# Shaping a minibinder against a ferritin-like protein

The target is a ferritin-like domain-containing protein from an Acidobacteriaceae bacterium, and the starting design is an 83-residue helical minibinder.

Target sequence: MRVQSVDQLFLHGLTYVYDAEKQLTEALPKMAEAAENPQLRQAFEQHLSETKEHVGRSEEIFKRMNQQPQANPNAILKQMRQEAEQMIQNTDQGPVRDAALIVAGNQVEHFEMACWGSLRTFAKLLGKEDVADIIQKTLDEEKQADAKLTQIGEQQVNIQALHKSASASAGAR

Starting binder: SDAEEAKKLIEENPYFFLYALMFVPFFADENSDSEDAKEFFDVLKESSERFVEIYAEDNDISEDRAKLVVSRYLDAAEKIASS

A model of the two together, with the target as the first chain:
């Protein structure tokens, strides 16, 4: 299927990003349940609430484009999620799993930021500033969610540095 | 060609890279043994460094971090294209 205009690029891209948001409403509760660190669990739960709002905003964008909401399977995100789930299943609940969850979360948030950033660019090219403003709010929330995961990960890196220091005094390599 | 047009669009706006990446599953499904599908994916891989540089700058992260992020997208696309 060929895309012949910026209108078609925007709408076609929106179908994939809409599916990505819906996939995340299913993934985030599982990630929260898998997490041991309470701040990490709360970050996933808070982002689940935001992601449900992003689904609604996606539907509003379709409406402003005079389209029915339509989701096309986002195979890139699905593949990334499957790989993350495999790694998580191969860890026990604890700090190693929490690190894997943070990495997976950062990857997903950057995927969202890149996707929504592309759609915002197309919305501006179309002169749809109201749509671009809706997208910017979602972008800001995705950036905040990513930063929160990074902050929690830095706290865990400090804990790992303490454990590595203890191992180094024992002569471990 | 479609690959040459994708390259031009990505040079003009690096965020076209990620949108073009979403087409890989359709190209793989319709053109699995076709030189056109292979050429399209090869252009995306070549264009990824430019996206990495712009994405890192726009989001105030290191290029190493952005490279890791983008490599996950490319790896996923490659696995889909080979399945």
């Amino acid at each position: 299927m060929r895309v012949q205009s910026v209108d078609q690029l925007f709408l076609h891209g929106l179908t994939y990003v809409y599916d990505a948001e819906k996939q995340l409403t299913e993934a985030l509760p599982k990630m929260a349940e898998a997490a041991e660190n309470p701040q990490l669990r709360q970050a996933f739960e808070q982002h689940l609430s935001e992601t449900k709002e992003h689904v609604g905003r996606s539907e509003e964008i379709f409406k402003r484009m005079n389209q029915q909401p339509q989701a096309n399977p986002n195979a890139i995100l699905k593949q990334m999620r499957q790989e993350a789930e495999q790694m998580i299943q191969n860890t026990d609940q604890g700090p190693v799993r929490d690190a894997a969850l943070i990495v997976a979360g950062n990857q997903v948030e950057h995927f969202e930021m890149a996707c929504w950033g592309s759609l915002r660019t197309f919305a501006k090219l179309l002169g749809k500033e109201d749509v671009a403003d809706i997208i910017q709010k979602t972008l800001d929330e995705e950036k905040q969610a990513d930063a929160k995961l990074t902050q929690i990960g830095e706290q865990q890196v400090n804990i790992q540095a303490l454990h590595k220091s203890a191992s180094a005094s024992a002569g471990a390599r | 060609s479609d690959a040459e047009e994708a390259k031009k669009l990505i040079e003009e706006n690096p965020y076209f890279f990620l949108y073009a990446l979403m087409f890989v599953p359709f190209f793989a499904d319709e053109n699995s043994d076709s030189e056109d599908a292979k050429e399209f994916f090869d252009v995306l891989k070549e264009s990824s460094e430019r996206f990495v540089e712009i994405y890192a700058e726009d989001n105030d992260i290191s290029e190493d971090r952005a490279k890791l992020v983008v490599s996950r997208y490319l790896d996923a696309a490659e696995k889909i294209a080979s399945s």

Every structure and every change in binding described here comes from computer prediction, with nothing measured at the bench.

The binder lies against a mostly helical surface. Its second helix presents Y15, F16, L18, Y19 and M22 to a patch that includes target L9, G13, F111, A114, C115 and F122. Binder Y55, on the third helix, hydrogen-bonds to target H110. On the fourth, Y73 and I80 rest against target M80 and I76 respectively, and K79 forms a salt bridge with target E83.

## 1. Position 15

Changing Y to T at position 15 outperforms the starting design in silico. The tyrosine covers target A114, G117 and S118, with a backbone hydrogen bond to S118, while threonine keeps only A114. The binder shifts, however, bringing its Y19 against target C115 and S118. The gain may come from this reseating, and the variant becomes the running best.

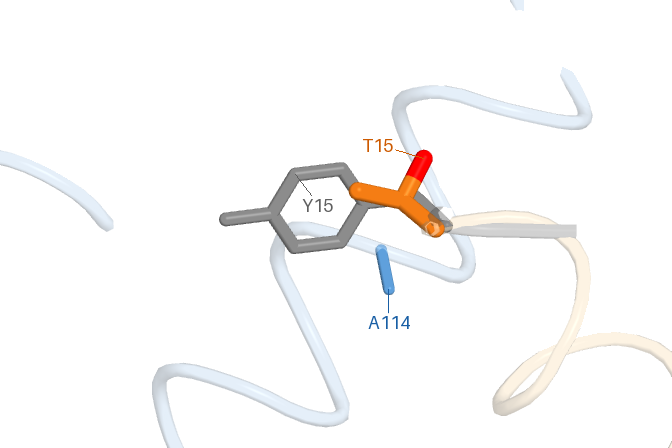
Y to T at position 15 beside target A114, with the old binder laid onto the new pose, the old side chain gray, the new one orange and target residues blue. The close-ups each come from a single predicted structure, whose polar contacts are dashed; a bond that most other predictions lack is treated as absent in the text.

## 2. Position 18

L to K at position 18 is predicted to be severely damaging. This second-helix leucine sits against target F111 and A114, and with lysine the binder cannot be placed reliably. A charge is probably costly on so nonpolar a patch. Leucine stays.

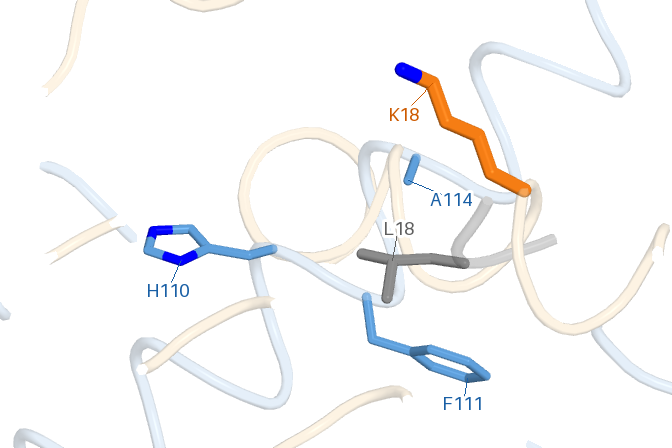
L to K at position 18 near target H110, F111 and A114, with the variant laid onto the earlier pose.

## 3. Positions 2 and 18

Together, D to K at position 2 and L to V at position 18 underperform the running best in silico. Binder position 2, on the first helix, goes from grazing the target to making no lasting contact. Valine keeps target A114 and adds C115, but loses F111 as the pose moves. Its shorter reach is a plausible cause, though the changes are not separated. Both are dropped.

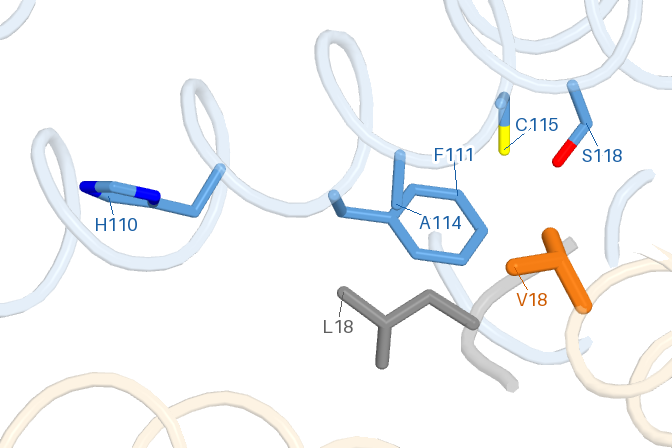
L to V at position 18, with target F111, A114 and C115.

## 4. Positions 18, 19 and 55

This variant combines L to Y at position 18, Y to A at position 19 and Y to T at position 55, and is predicted to destabilize the complex greatly. No trustworthy arrangement emerges. Alanine removes a ring touching target L9, G13, C115, S118, L119 and F122, position 18 grows bulkier, and the ring that bonds to target H110 disappears. Any of these could contribute, and none is kept.

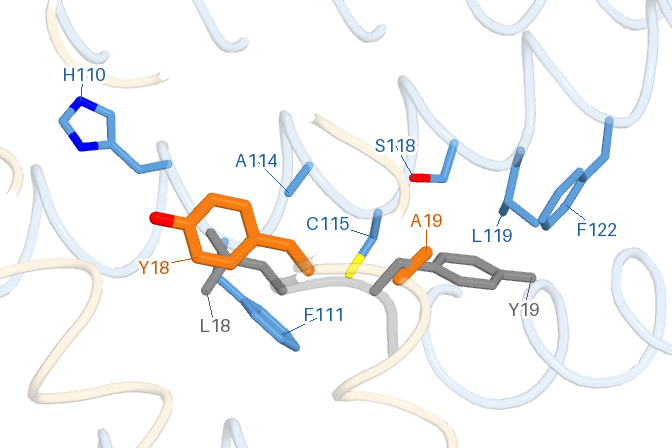
Y to A at position 19 and L to Y at position 18, near target F111, C115, L119 and F122.

## 5. Position 19

Y to W at position 19 is predicted to be very harmful and is discarded. The tyrosine is closely surrounded and hydrogen-bonds to the backbone of target L9. With tryptophan the docking becomes uncertain, suggesting that the double ring is too large for this pocket.

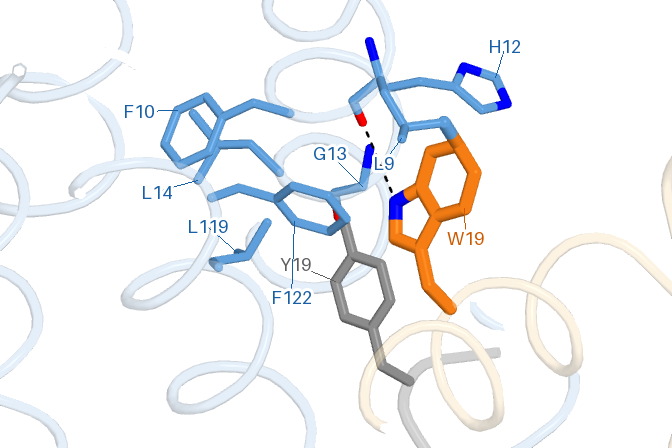
Y to W at position 19 among target L9, G13, L119 and F122.

## 6. Position 19

With Y to F at position 19, the change is predicted to stabilize the complex. Phenylalanine gives up the hydrogen bond and packing with target L9, keeps the other neighbours and reaches target V17. The pose adjusts, bringing binder T15 against target S118 and T121. This largely nonpolar pocket seems to prefer a single ring without a hydroxyl. The variant is the new running best.

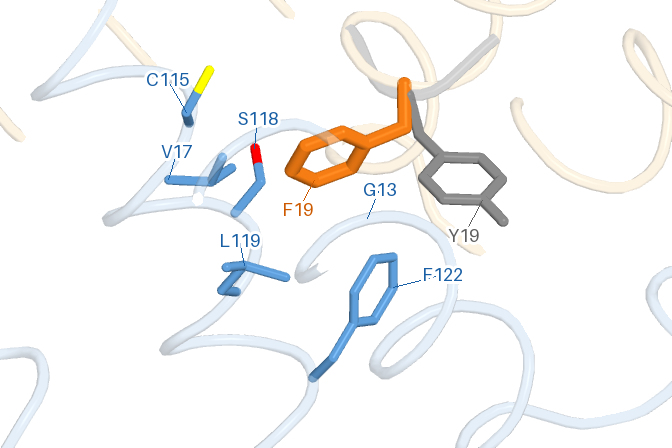
Y to F at position 19 with target G13, V17, C115 and L119, the old binder laid onto the new pose.

## 7. Position 18

L to S at position 18 underperforms by a wide margin in silico. Leucine now touches target F111, A114 and C115, whereas the serine variant finds no dependable position. A small polar group probably leaves this patch poorly covered, so leucine remains.

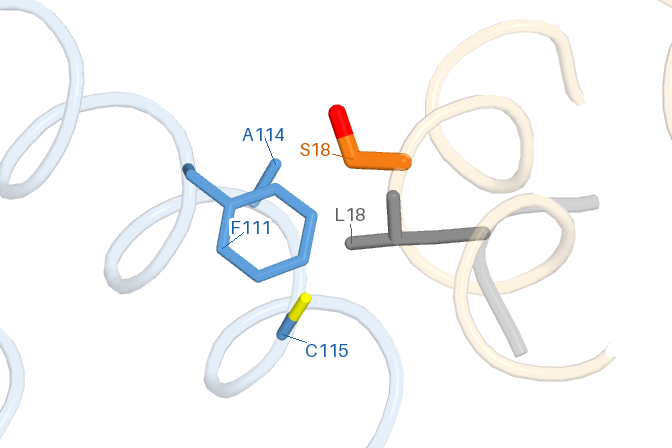
L to S at position 18, facing target F111, A114 and C115.

## 8. Positions 15, 16 and 69

T to Y at position 15, F to Y at position 16 and V to Y at position 69 are jointly predicted to be advantageous. Binder Y15 retains threonine's contacts with target S118 and T121 and adds F122, a different setting from its original one. Binder Y16 still lies on target L9 and F122, and gains a hydrogen bond to H12. On the fourth helix, Y69 extends from target H110 to Q107, although binder R72 loses its hydrogen bond to Q107. All three carry forward, with their individual shares unknown.

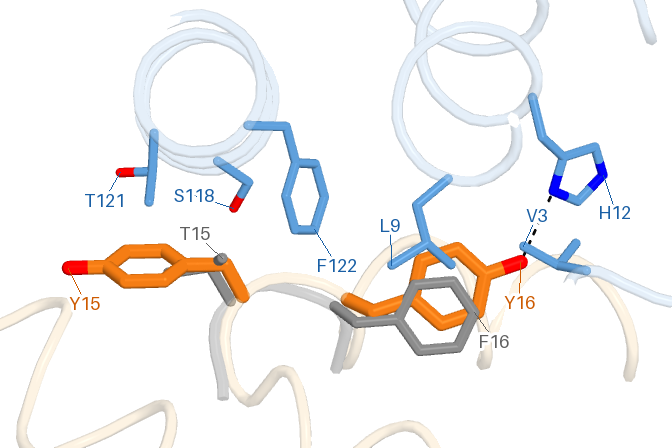
T to Y at position 15 and F to Y at position 16, near target L9, H12, S118, T121 and F122.

## 9. Position 16

Y to E at position 16 is predicted to be harmful. Glutamate still touches target L9, but loses F122 and the hydrogen bond to H12. An aromatic ring likely suits these nonpolar neighbours better than a charge does, and tyrosine is retained.

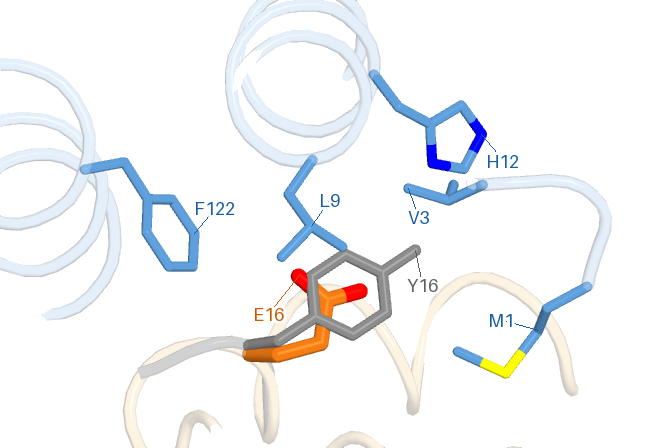
Y to E at position 16, with target L9, H12 and F122.

## 10. Positions 13 and 55

Pairing N to Y at position 13 with Y to E at position 55 is predicted to be helpful. In the loop before the second helix, asparagine touches only target L9, while tyrosine also covers V6 and F122. Binder E55 keeps target A114 but gives up M113 and the hydrogen bonds to H110, and binder R72 regains its bond to target Q107. Wider nonpolar coverage may outweigh the losses, but neither change is tested alone. The pair joins the running best.

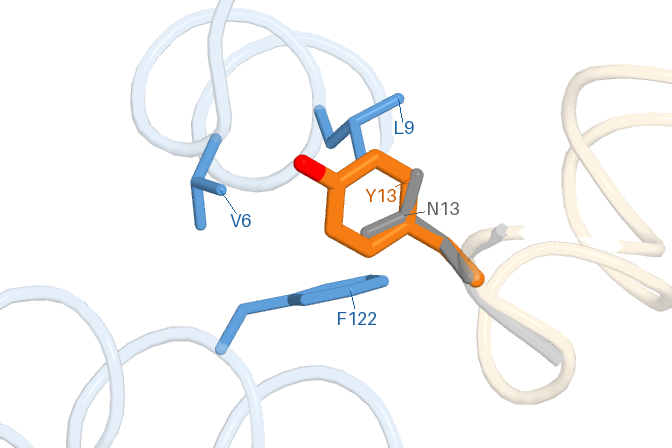
N to Y at position 13, against target V6, L9 and F122.

## 11. Positions 22 and 26

M to Q at position 22 and F to Q at position 26 are predicted to be tolerated, scoring about level with the running best. Like methionine, binder Q22 touches target Y16, N74 and I76. It loses F111 but hydrogen-bonds to N74 and the backbone of A75. Binder F26 has no stable contact by now, and glutamine only brushes target Y16. Neither change is adopted.

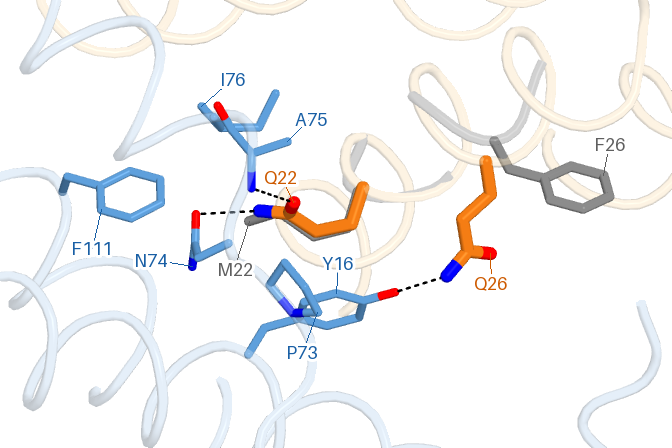
M to Q at position 22 and F to Q at position 26, near target Y16, N74, A75 and I76.

## 12. Positions 6, 21 and 60

A to R at position 6, L to A at position 21 and D to E at position 60 are together predicted to be highly damaging, leaving the binder's placement in doubt. Beforehand, binder A6 grazes target M1, binder L21 rests on target I76, and the loop residue D60 makes no regular contact. Losing the leucine's packing is one possible cause, but the contacts cannot settle it. All three are set aside.

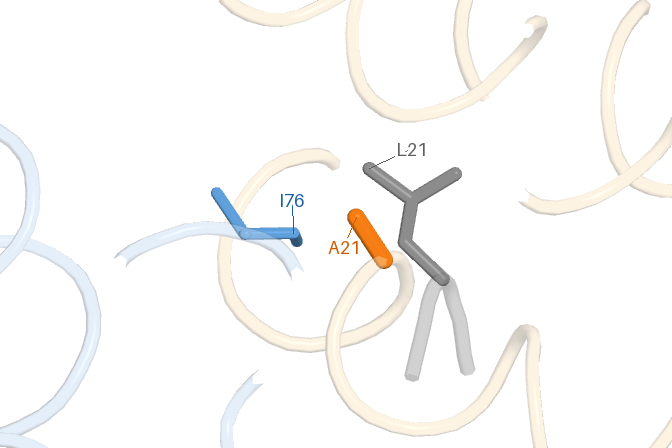
L to A at position 21, beside target I76.

## 13. Position 80

I to L at position 80 is predicted to be harmless. Both side chains meet target A75, I76 and Q79 from the fourth helix, so their similar size and nonpolar character seem to suffice. The running best keeps isoleucine.

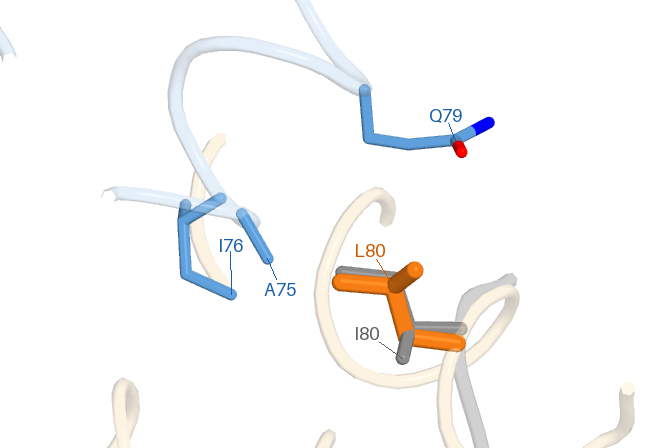
I to L at position 80, with target A75, I76 and Q79.

## 14. Position 22

On its own, M to Q at position 22 neither outperforms nor underperforms in silico. Glutamine again trades contact with target F111 for hydrogen bonds to N74 and the A75 backbone, and the effects appear to cancel. Methionine stays.

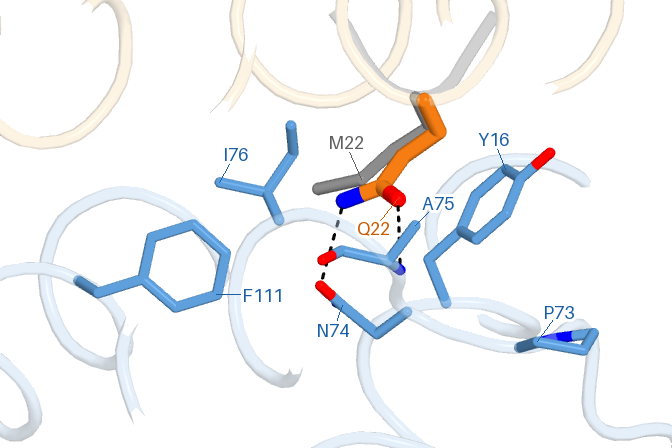
M to Q at position 22, near target N74, A75, I76 and F111.

## 15. Positions 15 and 77

Y to W at position 15, combined with A to F at position 77, is predicted to destabilize the complex. Tryptophan preserves the tyrosine's contacts with target S118, T121 and F122. On the fourth helix, A77 just reaches target I76, while phenylalanine makes no consistent contact. These small differences do not explain the decline, and neither change is kept.

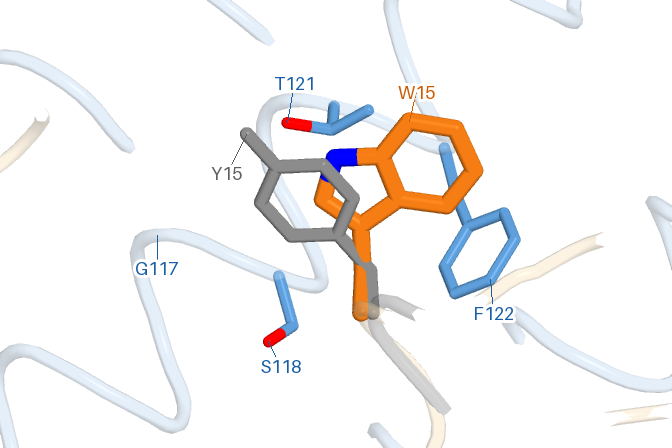
Y to W at position 15, beside target S118, T121 and F122.

## What this target wants from a binder

The overall best is variant 10, which far outperforms the start in silico and has a confidently modelled interface. It differs from the start at binder Y13, Y16, F19, E55 and Y69.

Final binder: SDAEEAKKLIEEYPYYFLFALMFVPFFADENSDSEDAKEFFDVLKESSERFVEIEAEDNDISEDRAKLYVSRYLDAAEKIASS

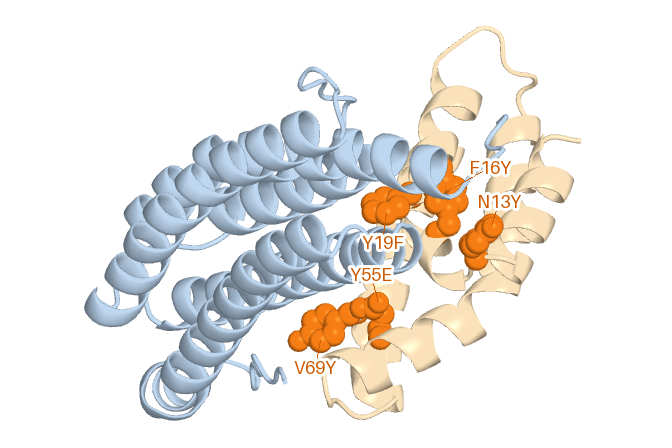
The whole final complex, with the target pale blue, the binder pale orange and side chains that differ from the start as orange spheres.

The predictions favor a nonpolar core on the binder's second helix: leucine at 18 against target F111, A114 and C115, and phenylalanine at 19 over target G13, V17 and L119. Beside it, they favor tyrosines at 13, 15 and 16 around target F122, though each arrives with other changes and only position 16 is then probed alone.

On the fourth helix, the modelled interface rests on binder Y69 and Y73 near target H110, with R72 and K79 pairing with target E83. The individual importance of these residues is untested. There is latitude at position 22, which accepts methionine or glutamine, and at 80, which accepts isoleucine or leucine.

The predictions argue against lysine or serine at 18, tryptophan at 19 and glutamate at 16. Shrinking the side chain at 18, 19 or 21 to valine or alanine also calls for caution, although that evidence comes only from combined changes.